# Questions and Answers on a Minibinder for a Nucleotide Hydrolase

The target is oxidized purine nucleoside triphosphate hydrolase from the Terrabacteria group; the chain shown may be one domain of it.

Target sequence: MRQATVCFLLRRHEVLLGLKKVRFGAGRYAGIGGGVEAREMPEQAALRELAEEIGVTVEEDQLQFRGEVTFLFSARPAWHQRVHIYTLTRWQGEPQESEEMRPEWFSVSALPLDRMWADAAHWLPEVLTGKTVRLECVYADDGATLSSVMAL

The binder is a minibinder of 76 residues.

Starting binder sequence: SRRKRYFDPDDPESMALLRAFIERYLGDPDRPRDISHEELFVDFLWENGMASFFPDFAYVDANLEVFVAALRAAGQ

Predicted structure:
Amino acid sequence: MRQATVCFLLRRHEVLLGLKKVRFGAGRYAGIGGGVEAREMPEQAALRELAEEIGVTVEEDQLQFRGEVTFLFSARPAWHQRVHIYTLTRWQGEPQESEEMRPEWFSVSALPLDRMWADAAHWLPEVLTGKTVRLECVYADDGATLSSVMAL
Amino acid sequence: SRRKRYFDPDDPESMALLRAFIERYLGDPDRPRDISHEELFVDFLWENGMASFFPDFAYVDANLEVFVAALRAAGQ
């Protein structure tokens, strides 16, 4: 199964999210991440994606593992993936905007869940309290509508 | 991603990476046999940092026939 990462930078009572600017998912917010490439461990991919997408440098021991979500795409099984979730409270550099993504701080009490992928409402609030989650999420044929969510 | 690169069939580097992937796949005696063309193409994209975290189906659909044609040509 393909693996991916998603990272959430935390400060005080805020979380950093990225606004997708172009291509599929434009106008939605998500954490910072991407696919685990060949010859990478998930933590290495997380560090690489943080540097590439928002220009921040992070040491591996600064990542706080918060569990996994397995995504199943009923119409497109080629896209099945396991996502490793990390939070962190320390990093070097300032989050920077790119052509594909704009980083933006949100209060943890006012998350833009209606502008995120539908699964986030089922795990992001819990993760931001420091809990670990293990879920399976099934997306319908459109790749955007949740068919089911199950704790593992 | 800032260094993210997307597959472009008009880019010689994209096609060179695609052919190298197909040669490795066909040359592996332990290769998966029951894999769909879509899954194999997404494996190529993922391996080379050419896949979005989000499931961009239109991107895959626009380029899948290029991959299938290259795979069939190399298998002959």

Each pose and verdict here is a structure prediction model's opinion of the interface, not a laboratory measurement.

In the starting model, the binder's helix 2 lies against the target's R2, R76, A78 and W79. E38 forms a salt bridge with R76, D43 forms one with the target's R2, and W46 packs on R2, G35 and W79. The following loop brings in F53 (on A4, G34 and V83), F54 (on F24, A30 and W117), P55 and D56, which pairs with R23. Helix 3 adds F57, V60 and D61, the last bridging to R76. Near the start of the chain, Y6 meets R23 and E100.

At each step, mutations are made on the template, meaning the best design so far. A variant replaces the template only if it ranks better.

1. What happens when E39Q (helix 2), P55V (loop) and D61Q (helix 3) are made together?

Result: The variant is predicted to bind much worse, and the template stays. E39's backbone hydrogen-bonds to the target's R2, P55 packs on F24, F73 and W79, and D61 bridges to R76. In the variant none of these residues is placed with confidence. Glutamine has no charge to offer R76, which may contribute, but the three mutations cannot be separated.

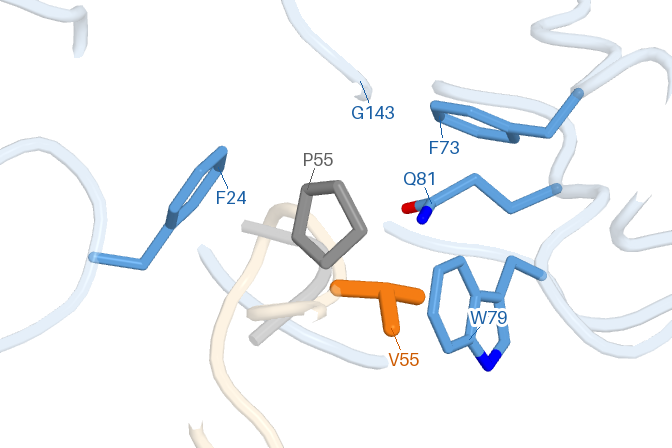
Close-up of P55V, with the old side chain in gray, the new one in orange and target residues F24, F73 and W79 in blue. Throughout, dashed lines are the polar contacts of just the one model drawn; the text follows the consensus of the predictions, so the two can differ.

2. Does the template gain from E38M (helix 2), F53W (loop) and F57M (helix 3)?

Result: No, the modelled interaction gets weaker and the template is kept. M38 loses E38's salt bridge with R76 and finds no steady partner. W53 gives up G34 and V83, though it gains V6 and hydrogen bonds to Q81. M57 stays on R76 and W79 but leaves G143. D61's bridge to R76 also disappears. Losing charge pairing at R76 is a plausible cause, though not an isolated one.

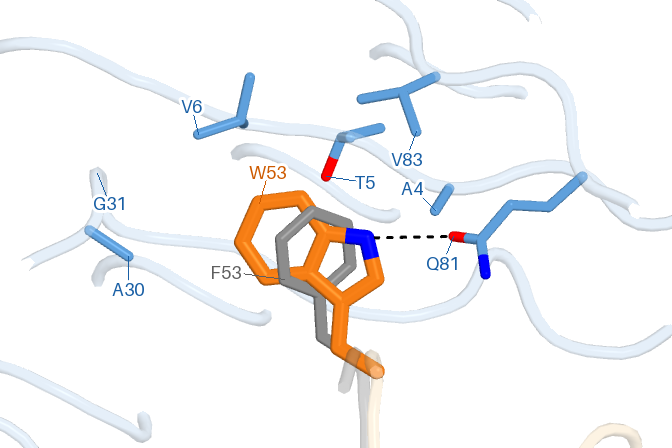
Close-up of F53W near target residues A4, V6, Q81 and V83.

3. How much does R2Q matter, in the loop at the start of the binder?

Result: R2Q is predicted to be neutral, and the template does not change. The binder's R2 only grazes the target's E52, and so does Q2. The charge is gone, but so light a contact probably had little to lose.

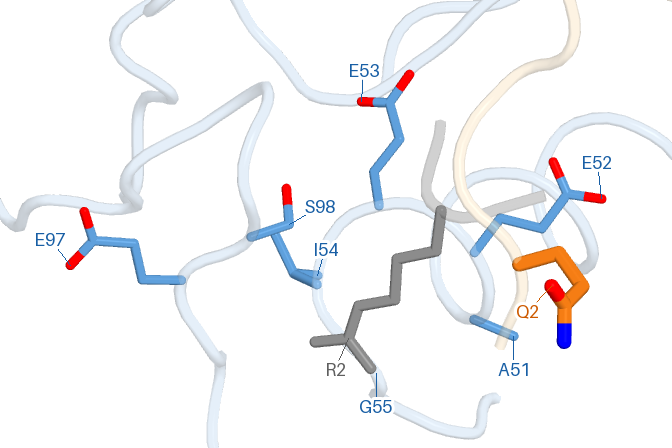
Close-up of R2Q near target residues E52, E53 and E97.

4. What if R2Q is joined by E39Y (helix 2) and G49H (loop)?

Result: The trio is predicted to be strongly deleterious, so the template stands. No residue at the three positions keeps a trustworthy placement. Before, E39 held the target's R2 through its backbone and packed on A78, while G49 lightly touched E37. Since R2Q alone is neutral, suspicion falls on E39Y, G49H or the combination, perhaps because both add bulk.

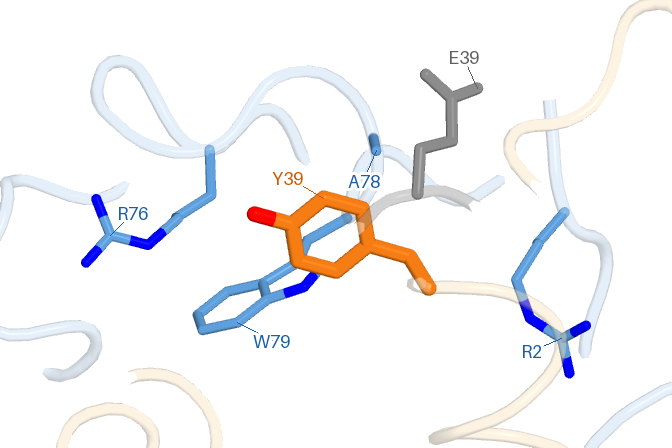
Close-up of E39Y near target residues R2, R76, A78 and W79.

5. Can larger aromatics help, through V42F (helix 2) and G49F (loop), alongside F57M (helix 3)?

Result: This variant is predicted to bind worse and is not carried forward. The whole pose shifts. F42 trades the target's R2 for R76 and A78 while staying on W79, and F49 finds no steady contact. M57 keeps R76 and adds A75, but loses W79 and G143. Y6 swaps E100 for F24. The added bulk may be what moves the binder, but the mutations are not tested apart.

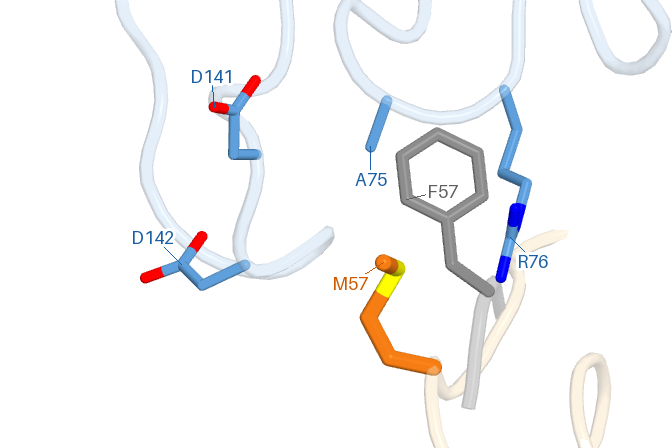
Close-up of F57M, the old binder laid onto the new pose, near target residues A75 and R76.

6. Is the charge at position 43 needed, or will D43Q (helix 2) do?

Result: D43Q is predicted to be neutral, leaving the template in place. D43's salt bridge with the target's R2 becomes a light touch from Q43, while V42 gains packing on A78. In this setting the bridge seems to add little that the rest of the interface cannot cover.

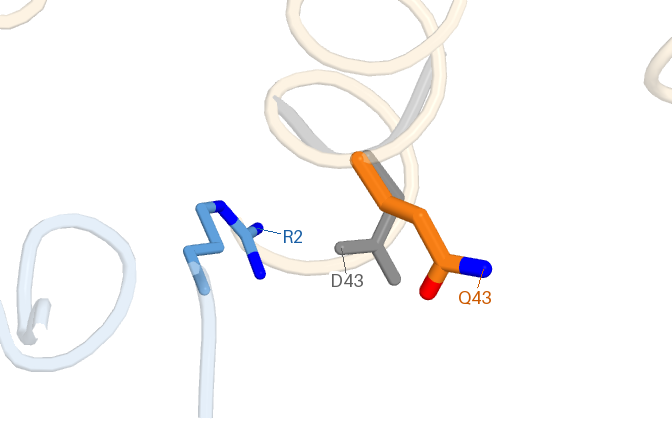
Close-up of D43Q near target residue R2.

7. What does R3V do, in the binder's opening loop?

Result: Almost nothing: the variant is predicted to bind about as well, and the template remains. R3 only brushes E52, and V3 has no steady contact. Valine cannot pair with an acidic residue, but the arginine was hardly using that ability.

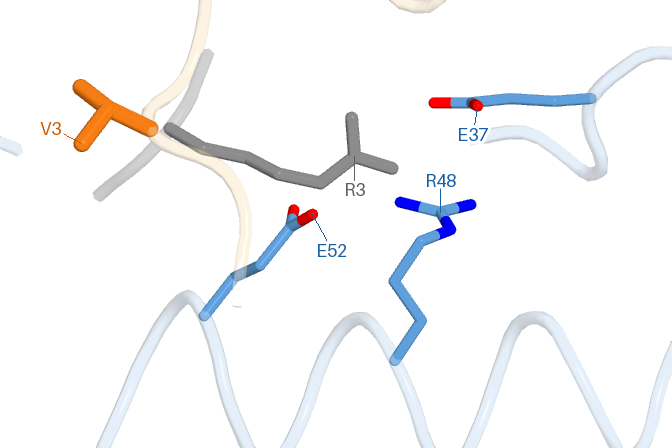
Close-up of R3V near target residues E37, R48 and E52.

8. How does the binder respond to Y6F (loop) with E38L and E39V (both helix 2)?

Result: It is predicted to bind much worse, and the template is retained. Y6 packs on R23 and E100 and hydrogen-bonds to E100, E38 bridges to R76, and E39 holds the target's R2 by its backbone. None of the replacements is confidently placed. Phenylalanine lacks tyrosine's hydroxyl and leucine lacks glutamate's charge; either loss could contribute.

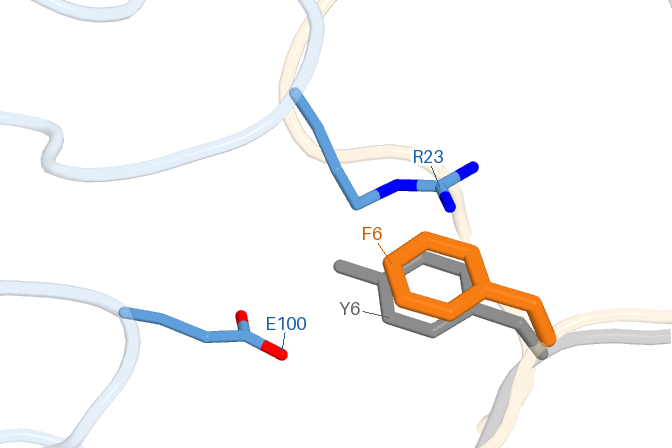
Close-up of Y6F, the variant laid onto the earlier design's pose, near target residues R23 and E100.

9. Does S1N, at the very first residue, change anything?

Result: The prediction is neutral, and the template carries on. S1 just reaches E52, while N1 has no steady contact. One small polar residue replaces another at a spot that is hardly engaged.

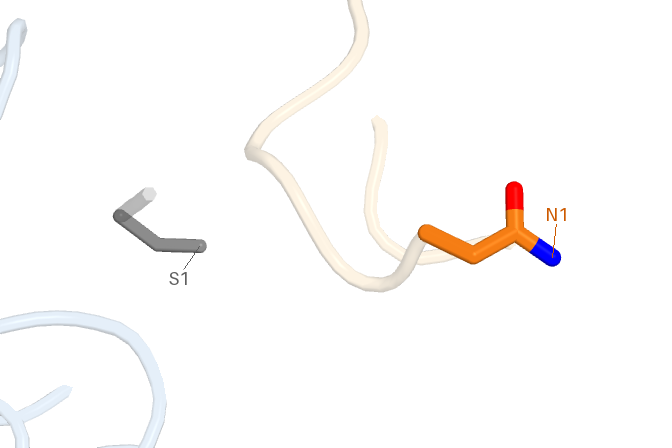
Close-up of S1N, the old binder laid onto the new pose, with no target residue close enough to be drawn.

10. What follows from S1H and R2L (opening loop) combined with E38S (helix 2)?

Result: The modelled interaction becomes far weaker, so the template is unchanged. S1 and the binder's R2 make only faint contact with E52, whereas E38 packs on R76 and A78 and bridges to R76. All three new residues lack a confident position. Serine cannot supply the charge that R76 meets in the template, a likely but unproven factor.

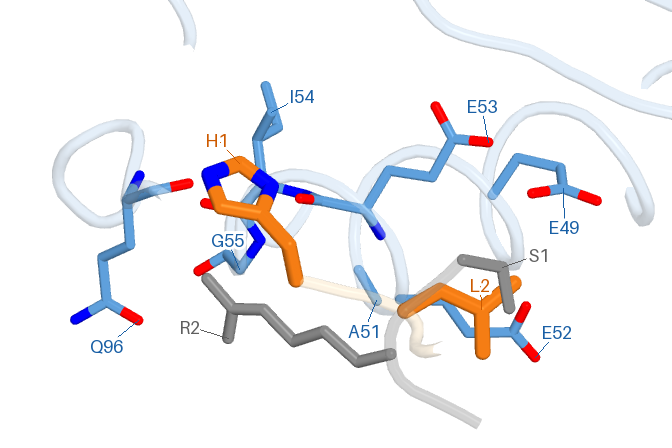
Close-up of S1H and R2L, the variant laid onto the earlier design's pose, near target residues E49, E52 and E53.

11. Will E38Q (helix 2), F54W (loop) and D61E (helix 3) be tolerated together?

Result: No, the set is predicted to be severely deleterious, and the template holds. E38 and D61 both bridge to R76, and F54 packs on F24, A30 and W117; afterwards none of the three sites can be read with confidence. D61E keeps its charge while E38Q loses one, and tryptophan is larger than phenylalanine. Which change matters most is unresolved.

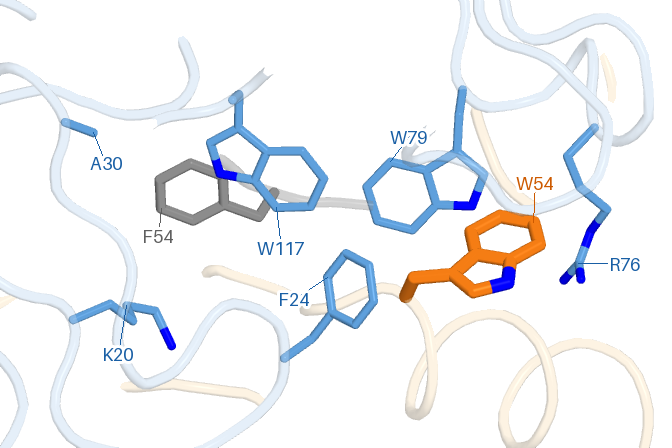
Close-up of F54W, the variant laid onto the earlier design's pose, near target residues F24, A30 and W117.

12. Can an aliphatic side chain stand in at position 54, as in F54I (loop)?

Result: It can: F54I is predicted to be neutral, though it does not displace the template. I54 keeps F24 and W117 and drops A30, while neighbouring F53 exchanges V83 for G33. The site appears to accept a greasy side chain without requiring an aromatic ring.

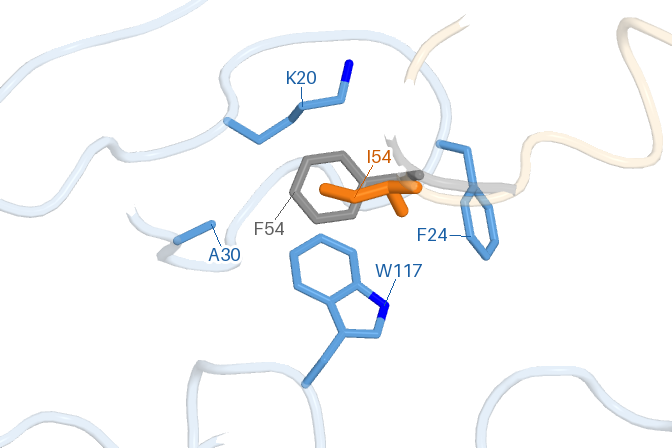
Close-up of F54I near target residues K20, F24, A30 and W117.

13. What is the effect of E38R and D43S (helix 2) with P55A (loop)?

Result: The variant is predicted to bind much worse, and the template stays. R38 brings a positive charge close to the positive R76, where E38 had bridged. S43 replaces the salt bridge to the target's R2 with a hydrogen bond, and A55 keeps F24 and F73 but loses W79. W46 also leaves W79. Repulsion at R76 is the plainest suspect, though the mutations arrive together.

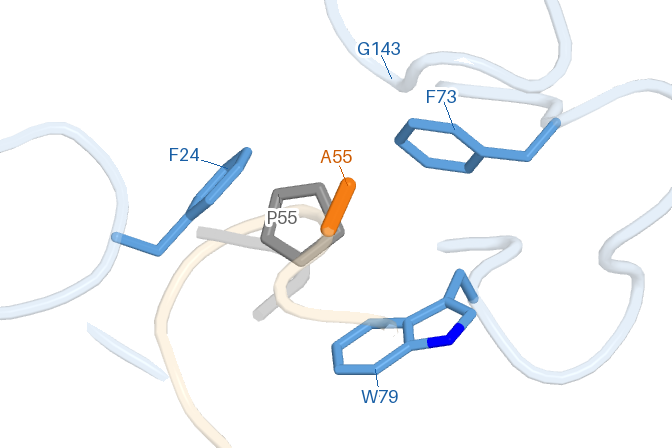
Close-up of P55A near target residues F24, F73 and W79.

14. Is histidine any different at position 2, as R2H (loop)?

Result: The outcome is again neutral, with no change of template. H2 packs on E52, which the binder's R2 only grazes. Even this firmer contact does not move the prediction, so the position seems to carry little weight.

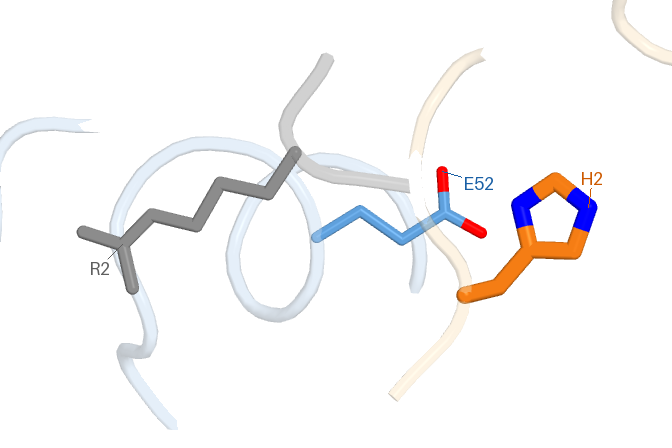
Close-up of R2H, the old binder laid onto the new pose, near target residue E52.

15. What happens if the acidic loop residue at 56 becomes aromatic, D56F?

Result: D56F is predicted to bind worse and is set aside. D56 bridges to R23 and packs on F24; F56 keeps F24 but cannot pair with R23's charge. Y6 gains a hydrogen bond to K20, which evidently does not make up the difference. As a single mutation, this points to the lost charge pairing as the likely cause.

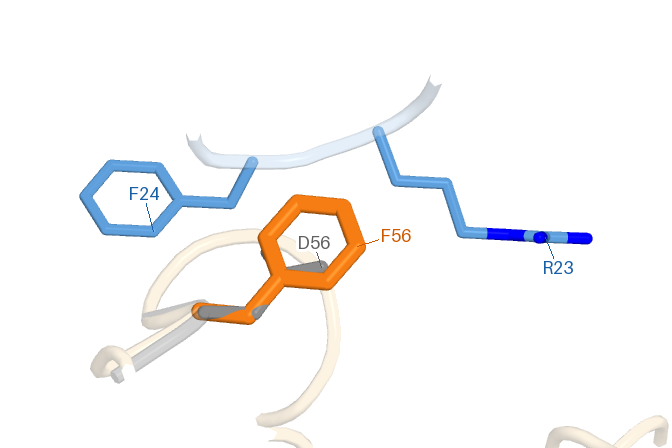
Close-up of D56F near target residues R23 and F24.

16. Does a shorter acid suffice at position 38, as E38D (helix 2)?

Result: E38D is predicted to be neutral, and the template is kept. D38 only skims A78, and the salt bridge with R76 is no longer seen; F53 also gains G33. The negative charge remains in the area, which may be why the shorter side chain is tolerated.

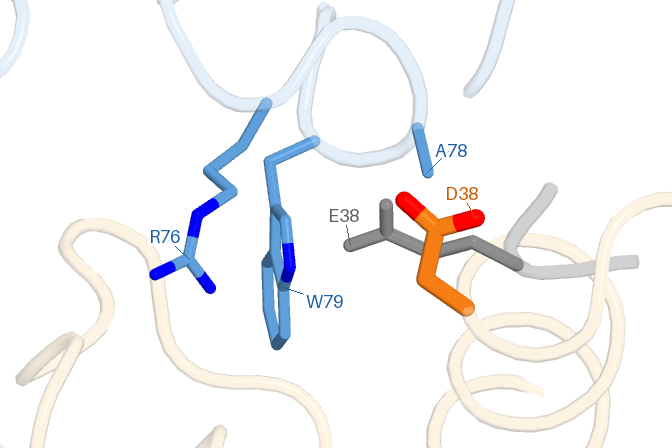
Close-up of E38D near target residues R76, A78 and W79.

17. What does F53I do, in the loop after helix 2?

Result: F53I is predicted to be beneficial, and it becomes the new template. I53 stays on A4 and G34, drops V83, and gains a backbone hydrogen bond to Q81; W46 also adds packing on Q3. The smaller greasy side chain may simply fit better here. The Q81 bond alone is a poor explanation, because W53 had it too in a weaker variant.

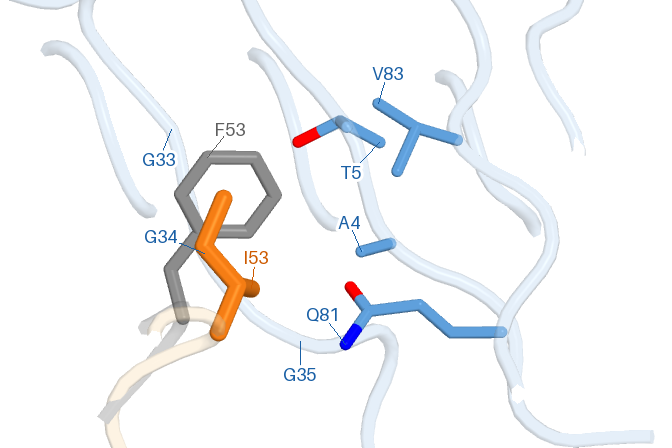
Close-up of F53I near target residues A4, G34, Q81 and V83.

18. On this new template, is a longer acid welcome at position 43, as D43E (helix 2)?

Result: It is not: the modelled interaction gets weaker, and the I53 design remains the template. Both D43 and E43 form a salt bridge with the target's R2, so the contacts do not explain the drop. The extra length may suit the site less well, but that is only a guess.

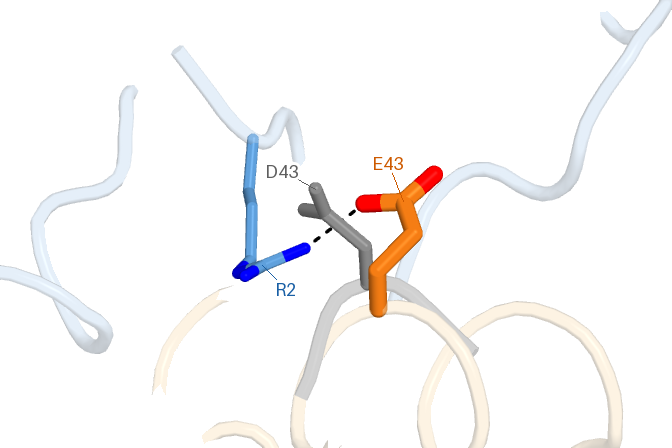
Close-up of D43E near target residue R2.

19. What comes of H37L (helix 2), F54M (loop) and V60T (helix 3) on the same template?

Result: The trio is predicted to bind better, and it becomes the template. Position 37 has no steady contact before or after. M54 keeps W117 but leaves K20, F24 and A30, while T60 stays on W79. Elsewhere, R5 gains E52 and E53 and Y6 gains F24, while the binder's R2 leaves E52, E39 leaves A78 and W46 leaves Q3. R5's positive charge suits those acidic residues, but no single mutation can take the credit.

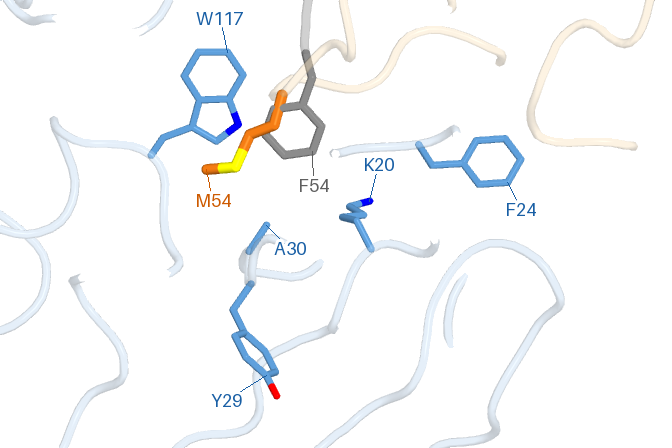
Close-up of F54M near target residues K20, F24, A30 and W117.

The best design overall is therefore the starting binder with H37L, F53I, F54M and V60T, and it is predicted to bind far better than the start.

Final binder sequence: SRRKRYFDPDDPESMALLRAFIERYLGDPDRPRDISLEELFVDFLWENGMASIMPDFAYTDANLEVFVAALRAAGQ

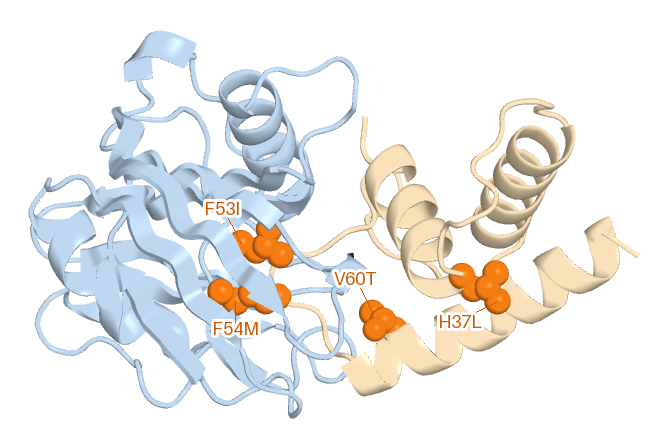
The whole final complex, target in pale blue and binder in pale orange, with the side chains that differ from the start as orange spheres.

What does this target want from a binder? The predictions favor a greasy core flanked by matched charges. At position 53, isoleucine is preferred to phenylalanine, against A4, V6 and G34. Position 54 needs a greasy side chain near W117: isoleucine matches phenylalanine, and methionine appears in the best design, though never tested alone. W46, never varied, packs on the target's R2, G35, W79 and Q81.

Around that core, acids face the target's arginines. Position 38 favors glutamate or aspartate near R76; every neutral or positive replacement there sits in a weakened variant, always with other mutations. D61 also pairs with R76, but its replacements are tested only in groups. Aspartate at 56 is favored over phenylalanine, beside R23. At 43, aspartate is the safe choice: glutamine is neutral on the first template, while glutamate is worse on the later one.

In the opening loop, positions 1, 2 and 3 tolerate single changes, while R5 and Y6 meet the acidic patch around E53 and E100 in the final model. What the predictions advise against is a positive charge facing R76 and, more tentatively, extra bulk at 42 and 49 or changes at 39, 55 and 57, which appear only within weakened groups.